# Tuning a helical minibinder against an ABC-type polar-amino-acid transporter

The binder covers a mixed surface on its target, an ABC-type polar-amino-acid transporter: loops displaying leucine and phenylalanine, flanked by helices bearing arginine, glutamate and small nonpolar patches. The 82-residue minibinder lays its third helix across this surface, with support from its second.

Target sequence: MTRRNGEAVVRVENLHKSFGALEVLRGIDMEVHKGEVVVIFGRSGSGKSTLLRCVNFLEDPTSGLIEVAGVRLEGGHRTKGKREQVRQIRIKAGMVFQQFNLFPNMTVIGNVMEGPLTVKGIPEHDARANALELLAKVGLSDKADEYPIRLSGGQQQRVAIARALAMEPDVMLFDEPTSALDPELIGEVLTVMKSLATDLHMTMIVVTHEMGFAREVANRMVFFHEGVILEQGTPDEMINHTKYPETKKFFEAVL

Starting binder: SREAEHRELFEQIMGLSDQIFALIAELARRGEPEASRYRKAQEGFLAQGHDLKAQGPPAISQLYSFKFHLLQVRDALQHKLQ

Folding the sequences together gives this model.
Amino acid sequence: MTRRNGEAVVRVENLHKSFGALEVLRGIDMEVHKGEVVVIFGRSGSGKSTLLRCVNFLEDPTSGLIEVAGVRLEGGHRTKGKREQVRQIRIKAGMVFQQFNLFPNMTVIGNVMEGPLTVKGIPEHDARANALELLAKVGLSDKADEYPIRLSGGQQQRVAIARALAMEPDVMLFDEPTSALDPELIGEVLTVMKSLATDLHMTMIVVTHEMGFAREVANRMVFFHEGVILEQGTPDEMINHTKYPETKKFFEAVL
Amino acid sequence: SREAEHRELFEQIMGLSDQIFALIAELARRGEPEASRYRKAQEGFLAQGHDLKAQGPPAISQLYSFKFHLLQVRDALQHKLQ
Repeated sequence: MTRRNGEAVVRVENLHKSFGALEVLRGIDMEVHKGEVVVIFGRSGSGKSTLLRCVNFLEDPTSGLIEVAGVRLEGGHRTKGKREQVRQIRIKAGMVFQQFNLFPNMTVIGNVMEGPLTVKGIPEHDARANALELLAKVGLSDKADEYPIRLSGGQQQRVAIARALAMEPDVMLFDEPTSALDPELIGEVLTVMKSLATDLHMTMIVVTHEMGFAREVANRMVFFHEGVILEQGTPDEMINHTKYPETKKFFEAVL
Repeated sequence: SREAEHRELFEQIMGLSDQIFALIAELARRGEPEASRYRKAQEGFLAQGHDLKAQGPPAISQLYSFKFHLLQVRDALQHKLQ
């Protein structure tokens, strides 16, 4: 109910990203508040995934400011010497990728335990106990000792969510988490994501074209077009009352 | 996904792997008991990368996932050595 300036979990200010001569992000301004679920959509190549990858410094922004859970950092030449801030951001911002989120030579539970053990230095007994709880939460307790090759794509994505949650992030970033899945497997992943939003009140930024998910749990939808945010609003405003022809045309192709 | 983007990411991953091995070697020189565990884990990770490359070009999502993990490991090792 109460909103406060400066309490954003993710803040992005005038963010630019270029790959050589190609400018993919052309000055992005965005805030995501605690417990807010933001769905980002737009055409391939519009910059959606590049934004997510900049938020956790998986890509180094060309310029601009990023703040994650109180840790502030400017992109560009001078992230050097700011290793601790970058390390903190990567711990605080969990990420689930479209595919290949899991190490094939580790069991399901090994995958969930890896970050806590290696990155956070948590004792093995505690990391294992927490991993089992997370696997139960995503409905995969019975798969703990299996290897990823034995899982469906939907099961792999649910393990990926558990792995990201094991790091106890302040924000979860989802980069088209269902786009490579057979249609019959999409629902089980979306159900887990919905429970993160509704039951755990997770702060979430989701790049997806699953409009049913957006309608059900998103607080805000953001349309990316040619490296900028063209339009944003509630799901109703964006789906039913869009202001720009580009946004309308996108929905006509998808809906 | 572009062939040039795949090549650049793969090169970044290999460079990160080299940096991580160097950090592990420094842990070993300081007598840190964890050094051999990190080395074994990193050698296993490198072997996975070679296996994937042998099966054809990995998806962009796979490369970013590997890069993110390596960045977190490098961050943790650099923090231990500071």

All structures and shifts in binding described here come from computation, not measurement. Each round changes the incumbent, the best design so far, and compares the variant with it.

## Round 1: D75N

One would expect the D75N variant to bind about as tightly as the incumbent. On binder helix 3, aspartate rests against target R87 and forms a salt bridge with target R90. Asparagine keeps the first contact and hydrogen-bonds to R90, which suggests that the charge is dispensable. D75 stays.

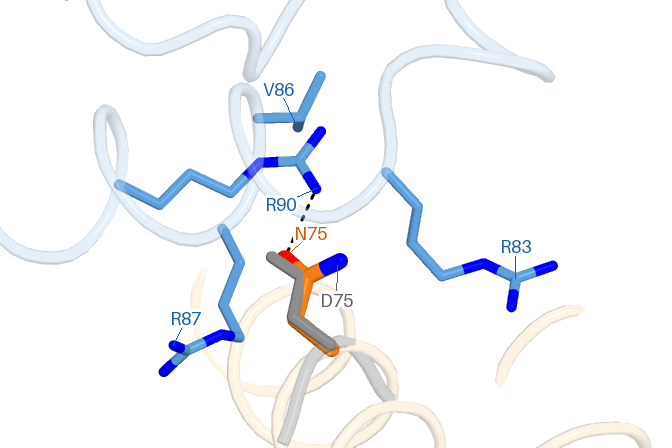
D75N near target R83, V86, R87 and R90, with the old side chain gray, the new one orange and target residues blue. Dashes in these pictures mark polar contacts in a single prediction; a bond that most other predictions lack is treated as absent in the text.

## Round 2: D18E

For D18E, the predicted binding verdict is neutral. Neither acid makes lasting contact with the target from this position on helix 1, so the extra length probably has nothing to act on. The incumbent stands.

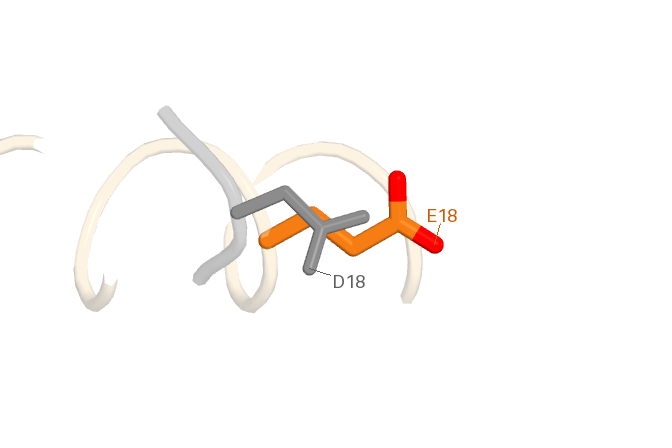
D18E, with no target residue near enough to be drawn.

## Round 3: E5V

With E5V, the modelled binder appears to hold the target about as tightly. The helix 1 glutamate only grazes target R53, and valine makes no persistent contact, so little seems to be at stake. E5 stays.

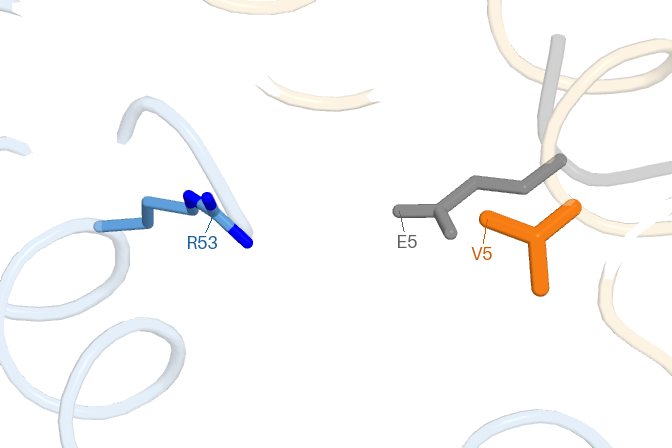
E5V near target R53.

## Round 4: K67H

K67H is flagged for lower predicted affinity. The helix 3 lysine lies against target L58 and hydrogen-bonds to its backbone. Histidine keeps the contact but loses the bond, perhaps because it is shorter and less flexible. Binder S65 also loses its bond to the backbone of target F100. K67 stays.

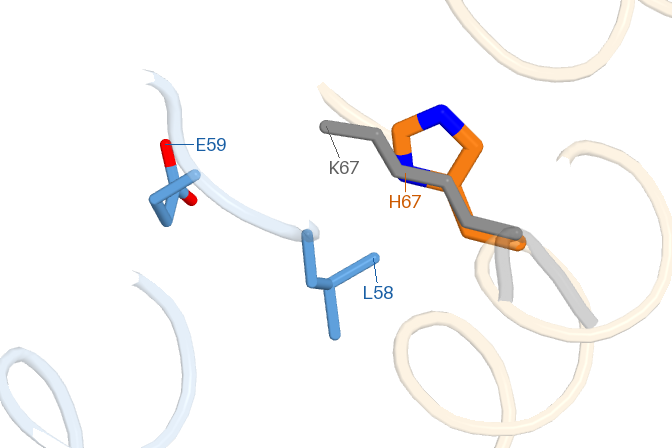
K67H beside target L58 and E59.

## Round 5: P57V + D75E

Built from the incumbent, the P57V + D75E variant is predicted to be the weaker binder. Loop position 57 has no lasting target contact with either residue. E75 preserves the salt bridge to target R90 and adds packing there, while binder L71 loses contact with target L58. The longer acid may shift the helix, or the loop may need its proline, but the effects cannot be separated. Neither change is kept.

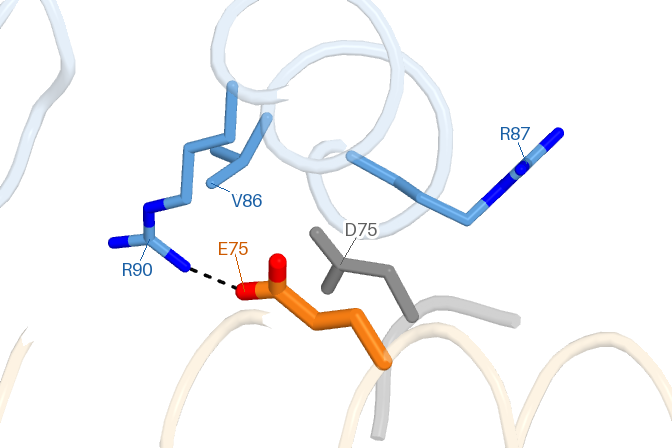
D75E among target V86, R87 and R90.

## Round 6: L77H

One would expect the L77H variant to bind more tightly than the incumbent. Leucine on helix 3 makes no sustained target contact, and histidine merely brushes target T118, too little to explain the gain. L77H is carried forward.

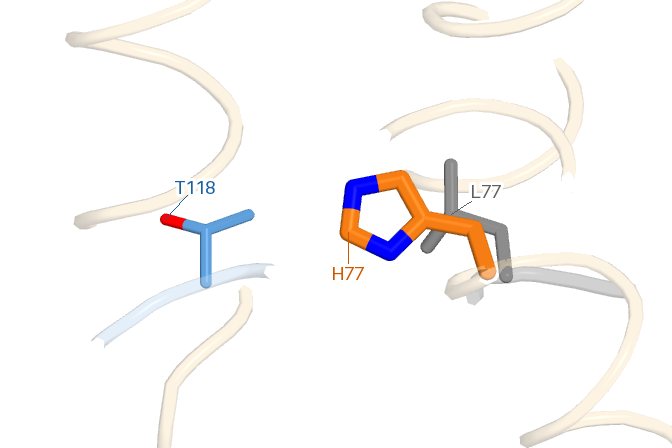
L77H near target T118.

## Round 7: Q48L

For Q48L, the computed binding verdict is neutral. On helix 2, glutamine touches target F103 and P104, whereas leucine retains only P104. Elsewhere, binder R37 meets target L117 and the backbone of binder Q62 bonds to target N101, possibly offsetting the loss. Q48 stays.

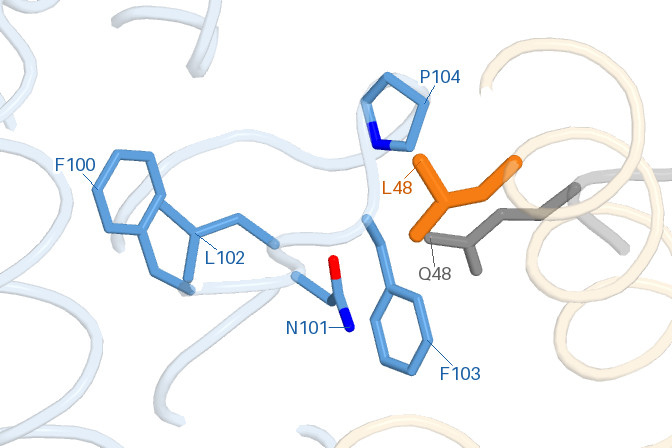
Q48L along the target loop from F100 to P104.

## Round 8: A41L

With A41L, the modelled binder appears to bind far less tightly. The helix 2 alanine just reaches target E114, while leucine presses against target F103, M106, E114 and T118. Despite these and other added contacts, binder S61 loses its hydrogen bonds to the backbone of target Q98 and Q99, binder F68 leaves target N56, and binder E5 approaches the like-charged target E59.

The likely reading is that leucine wedges into a space too small for it and shifts the binder. More contact need not mean a better fit, and A41 stays.

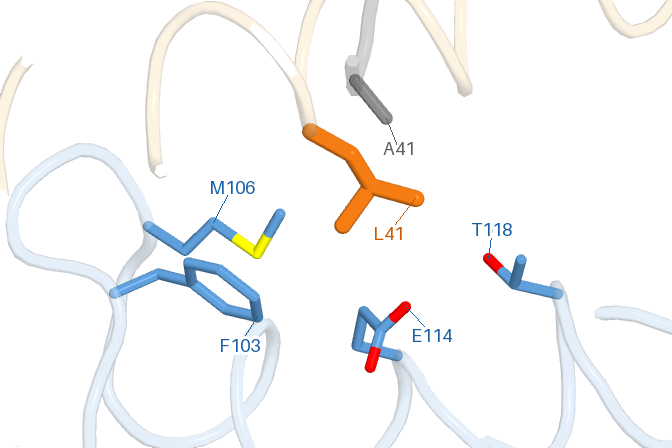
A41L against target F103, M106, E114 and T118.

## Round 9: F45M

Predicted affinity is essentially flat for F45M. The helix 2 phenylalanine sits against target F103 and M106. Methionine keeps F103 and trades M106 for target E114, so a flexible hydrophobic chain seems able to stand in for the ring. F45 stays.

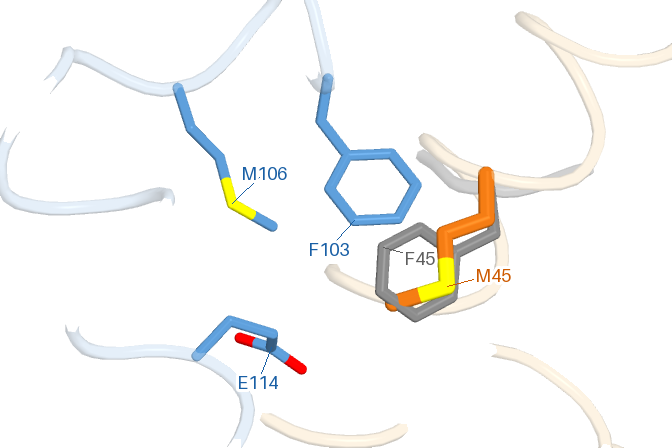
F45M beside target F103, M106 and E114.

## Round 10: Q62W + S65N

Made from the incumbent, the Q62W + S65N variant is computed to be neither stronger nor weaker. On helix 3, Q62 contacts target Q99 and F100, but tryptophan only skims Q99. N65 keeps the serine's contact with target F97 and adds target N101, while binder S61 loses its bond to the backbone of target Q98. Gains and losses may cancel, and neither change is kept.

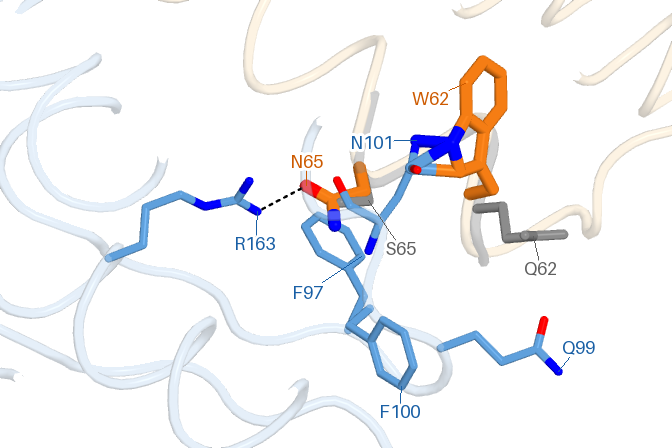
Q62W + S65N near target F97, Q99, F100, N101 and R163.

## Round 11: E8R + H69Y

One would expect E8R + H69Y to bind more tightly than the incumbent. On helix 1, E8 has no lasting contact, whereas arginine reaches target F19 and forms a salt bridge with target E59. On helix 3, tyrosine preserves the histidine's contact with target F103 and adds packing and a hydrogen bond to target E114.

Each new side chain suits an acidic partner, one through opposite charge and the other through a hydroxyl donor, so this round alone cannot assign credit. Both are carried forward.

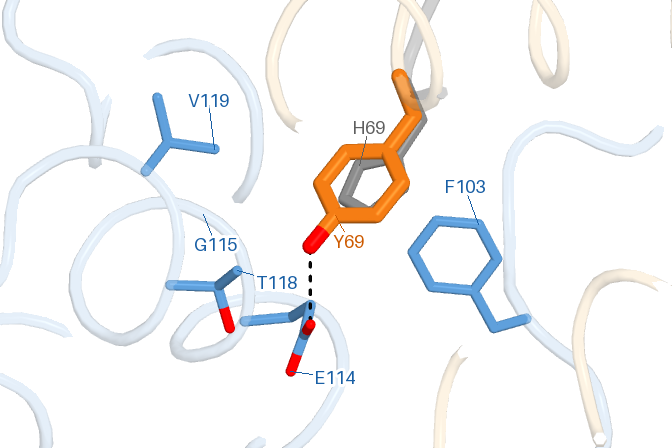
H69Y among target F103, E114, G115, T118 and V119.

## Round 12: F66L

For F66L, the predicted binding verdict is favorable. This helix 3 position has only glancing contact, with target F103 before and target N101 after. However, binder Y69 now bonds to the backbone of target E114 and settles against target G115 and V119. The smaller leucine may give the tyrosine, about a helical turn away, room to seat itself. F66L joins the incumbent.

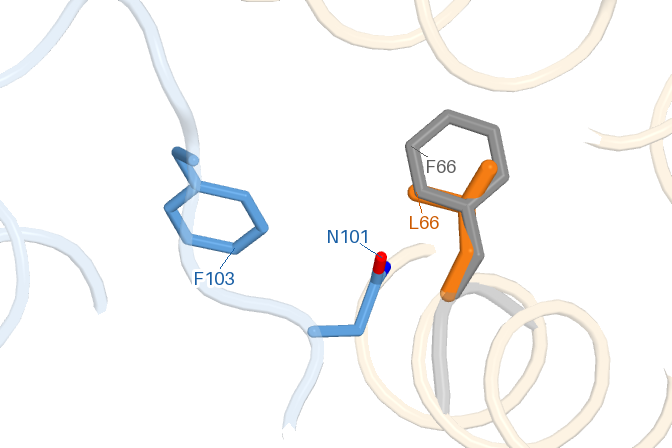
F66L near target N101 and F103.

## Round 13: Q48M + Q72Y

With Q48M + Q72Y, the modelled binder appears to bind less tightly. In the incumbent, Q48 hydrogen-bonds to target N101 and the backbone of target L102, and Q72 on helix 3 bonds to the backbone of target R90. These bonds vanish, leaving methionine against target F103 and P104 and tyrosine against target R90, I91, V119 and M167.

Binder F45 and F68 also lose some packing, and Y69 its bond to the target backbone. Trading polar anchors for bulk may be the cost, though neither change is tested alone. Both glutamines stay.

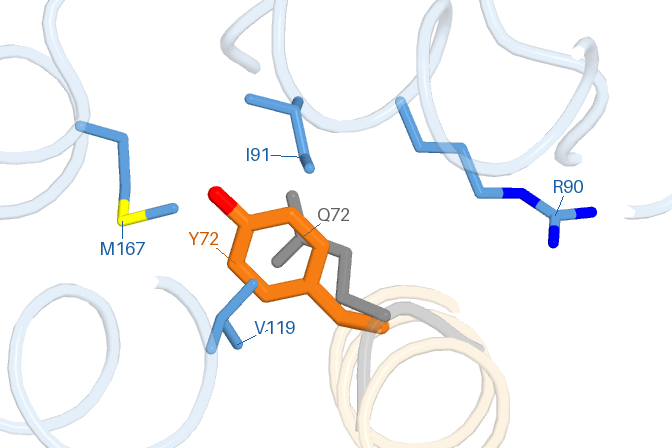
Q72Y among target R90, I91, V119 and M167.

## Round 14: R8V

R8V leaves predicted affinity about level. Valine gives up the arginine's contact with target F19 and salt bridge to target E59. Binder Y64 also loses packing against E59, while binder R37 gains contact with target L117.

The salt bridge thus seems dispensable. This hints that H69Y drives the gain in round 11, although removing the binder's E8 could also matter. R8 stays.

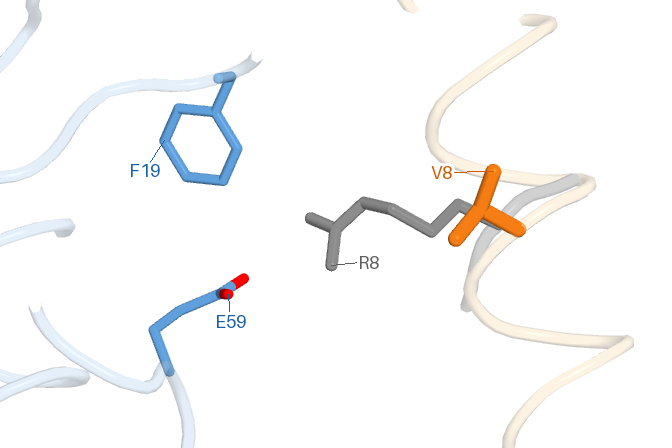
R8V near target F19 and E59.

## Round 15: R37K + H79Y

Derived from the incumbent, the R37K + H79Y variant is predicted to bind about equally well. On helix 2, arginine's salt bridge to target E114 and hydrogen bond to target T118 give way to a faint lysine contact with target L117. On helix 3, tyrosine stays against target R87 but lacks the histidine's bond to target E84. Binder V73 also leaves T118. The contacts do not explain why these losses are tolerated. Neither change is kept.

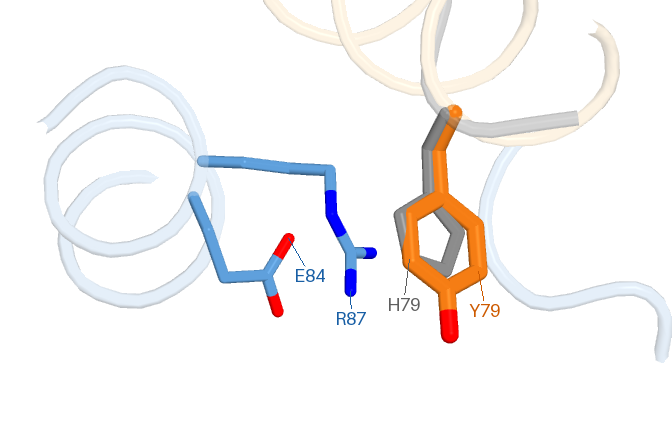
H79Y beside target E84 and R87.

## The resulting design

The best design of the series is the round 12 variant, carrying E8R + F66L + H69Y + L77H. It is predicted to bind far better than the start, and its interface is modelled with confidence.

Final binder: SREAEHRRLFEQIMGLSDQIFALIAELARRGEPEASRYRKAQEGFLAQGHDLKAQGPPAISQLYSLKFYLLQVRDAHQHKLQ

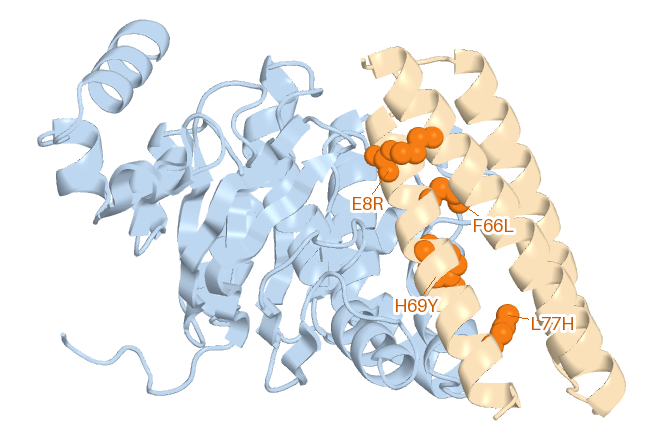
The final complex, with the target pale blue, the binder pale orange and side chains that differ from the start as orange spheres.

## What this target wants

The predictions favor an interface carried by binder helix 3. Its Y64, F68 and L71, never varied here, lay aromatic and aliphatic side chains over the patch around target L58 and F97. Tyrosine appears to suit binder position 69, offering a ring to target F103 and a hydrogen bond to target E114, with leucine preferred to phenylalanine nearby at 66. Lysine is favored over histidine at 67, and histidine over leucine at 77, the latter for unclear reasons.

Elsewhere on the binder, position 45 accepts phenylalanine or methionine, and 75 accepts aspartate or asparagine facing target R90. Glutamines at 48 and 72 supply bonds to the target backbone, although leucine at 48 is tolerated in an earlier incumbent. Salt bridges from 8 and 37 look optional.

The predictions argue most strongly against bulk at binder position 41, where alanine fits, and also disfavor Q48M + Q72Y and P57V + D75E. On this surface, added contact tends to be favored only when the existing packing and backbone hydrogen bonds survive.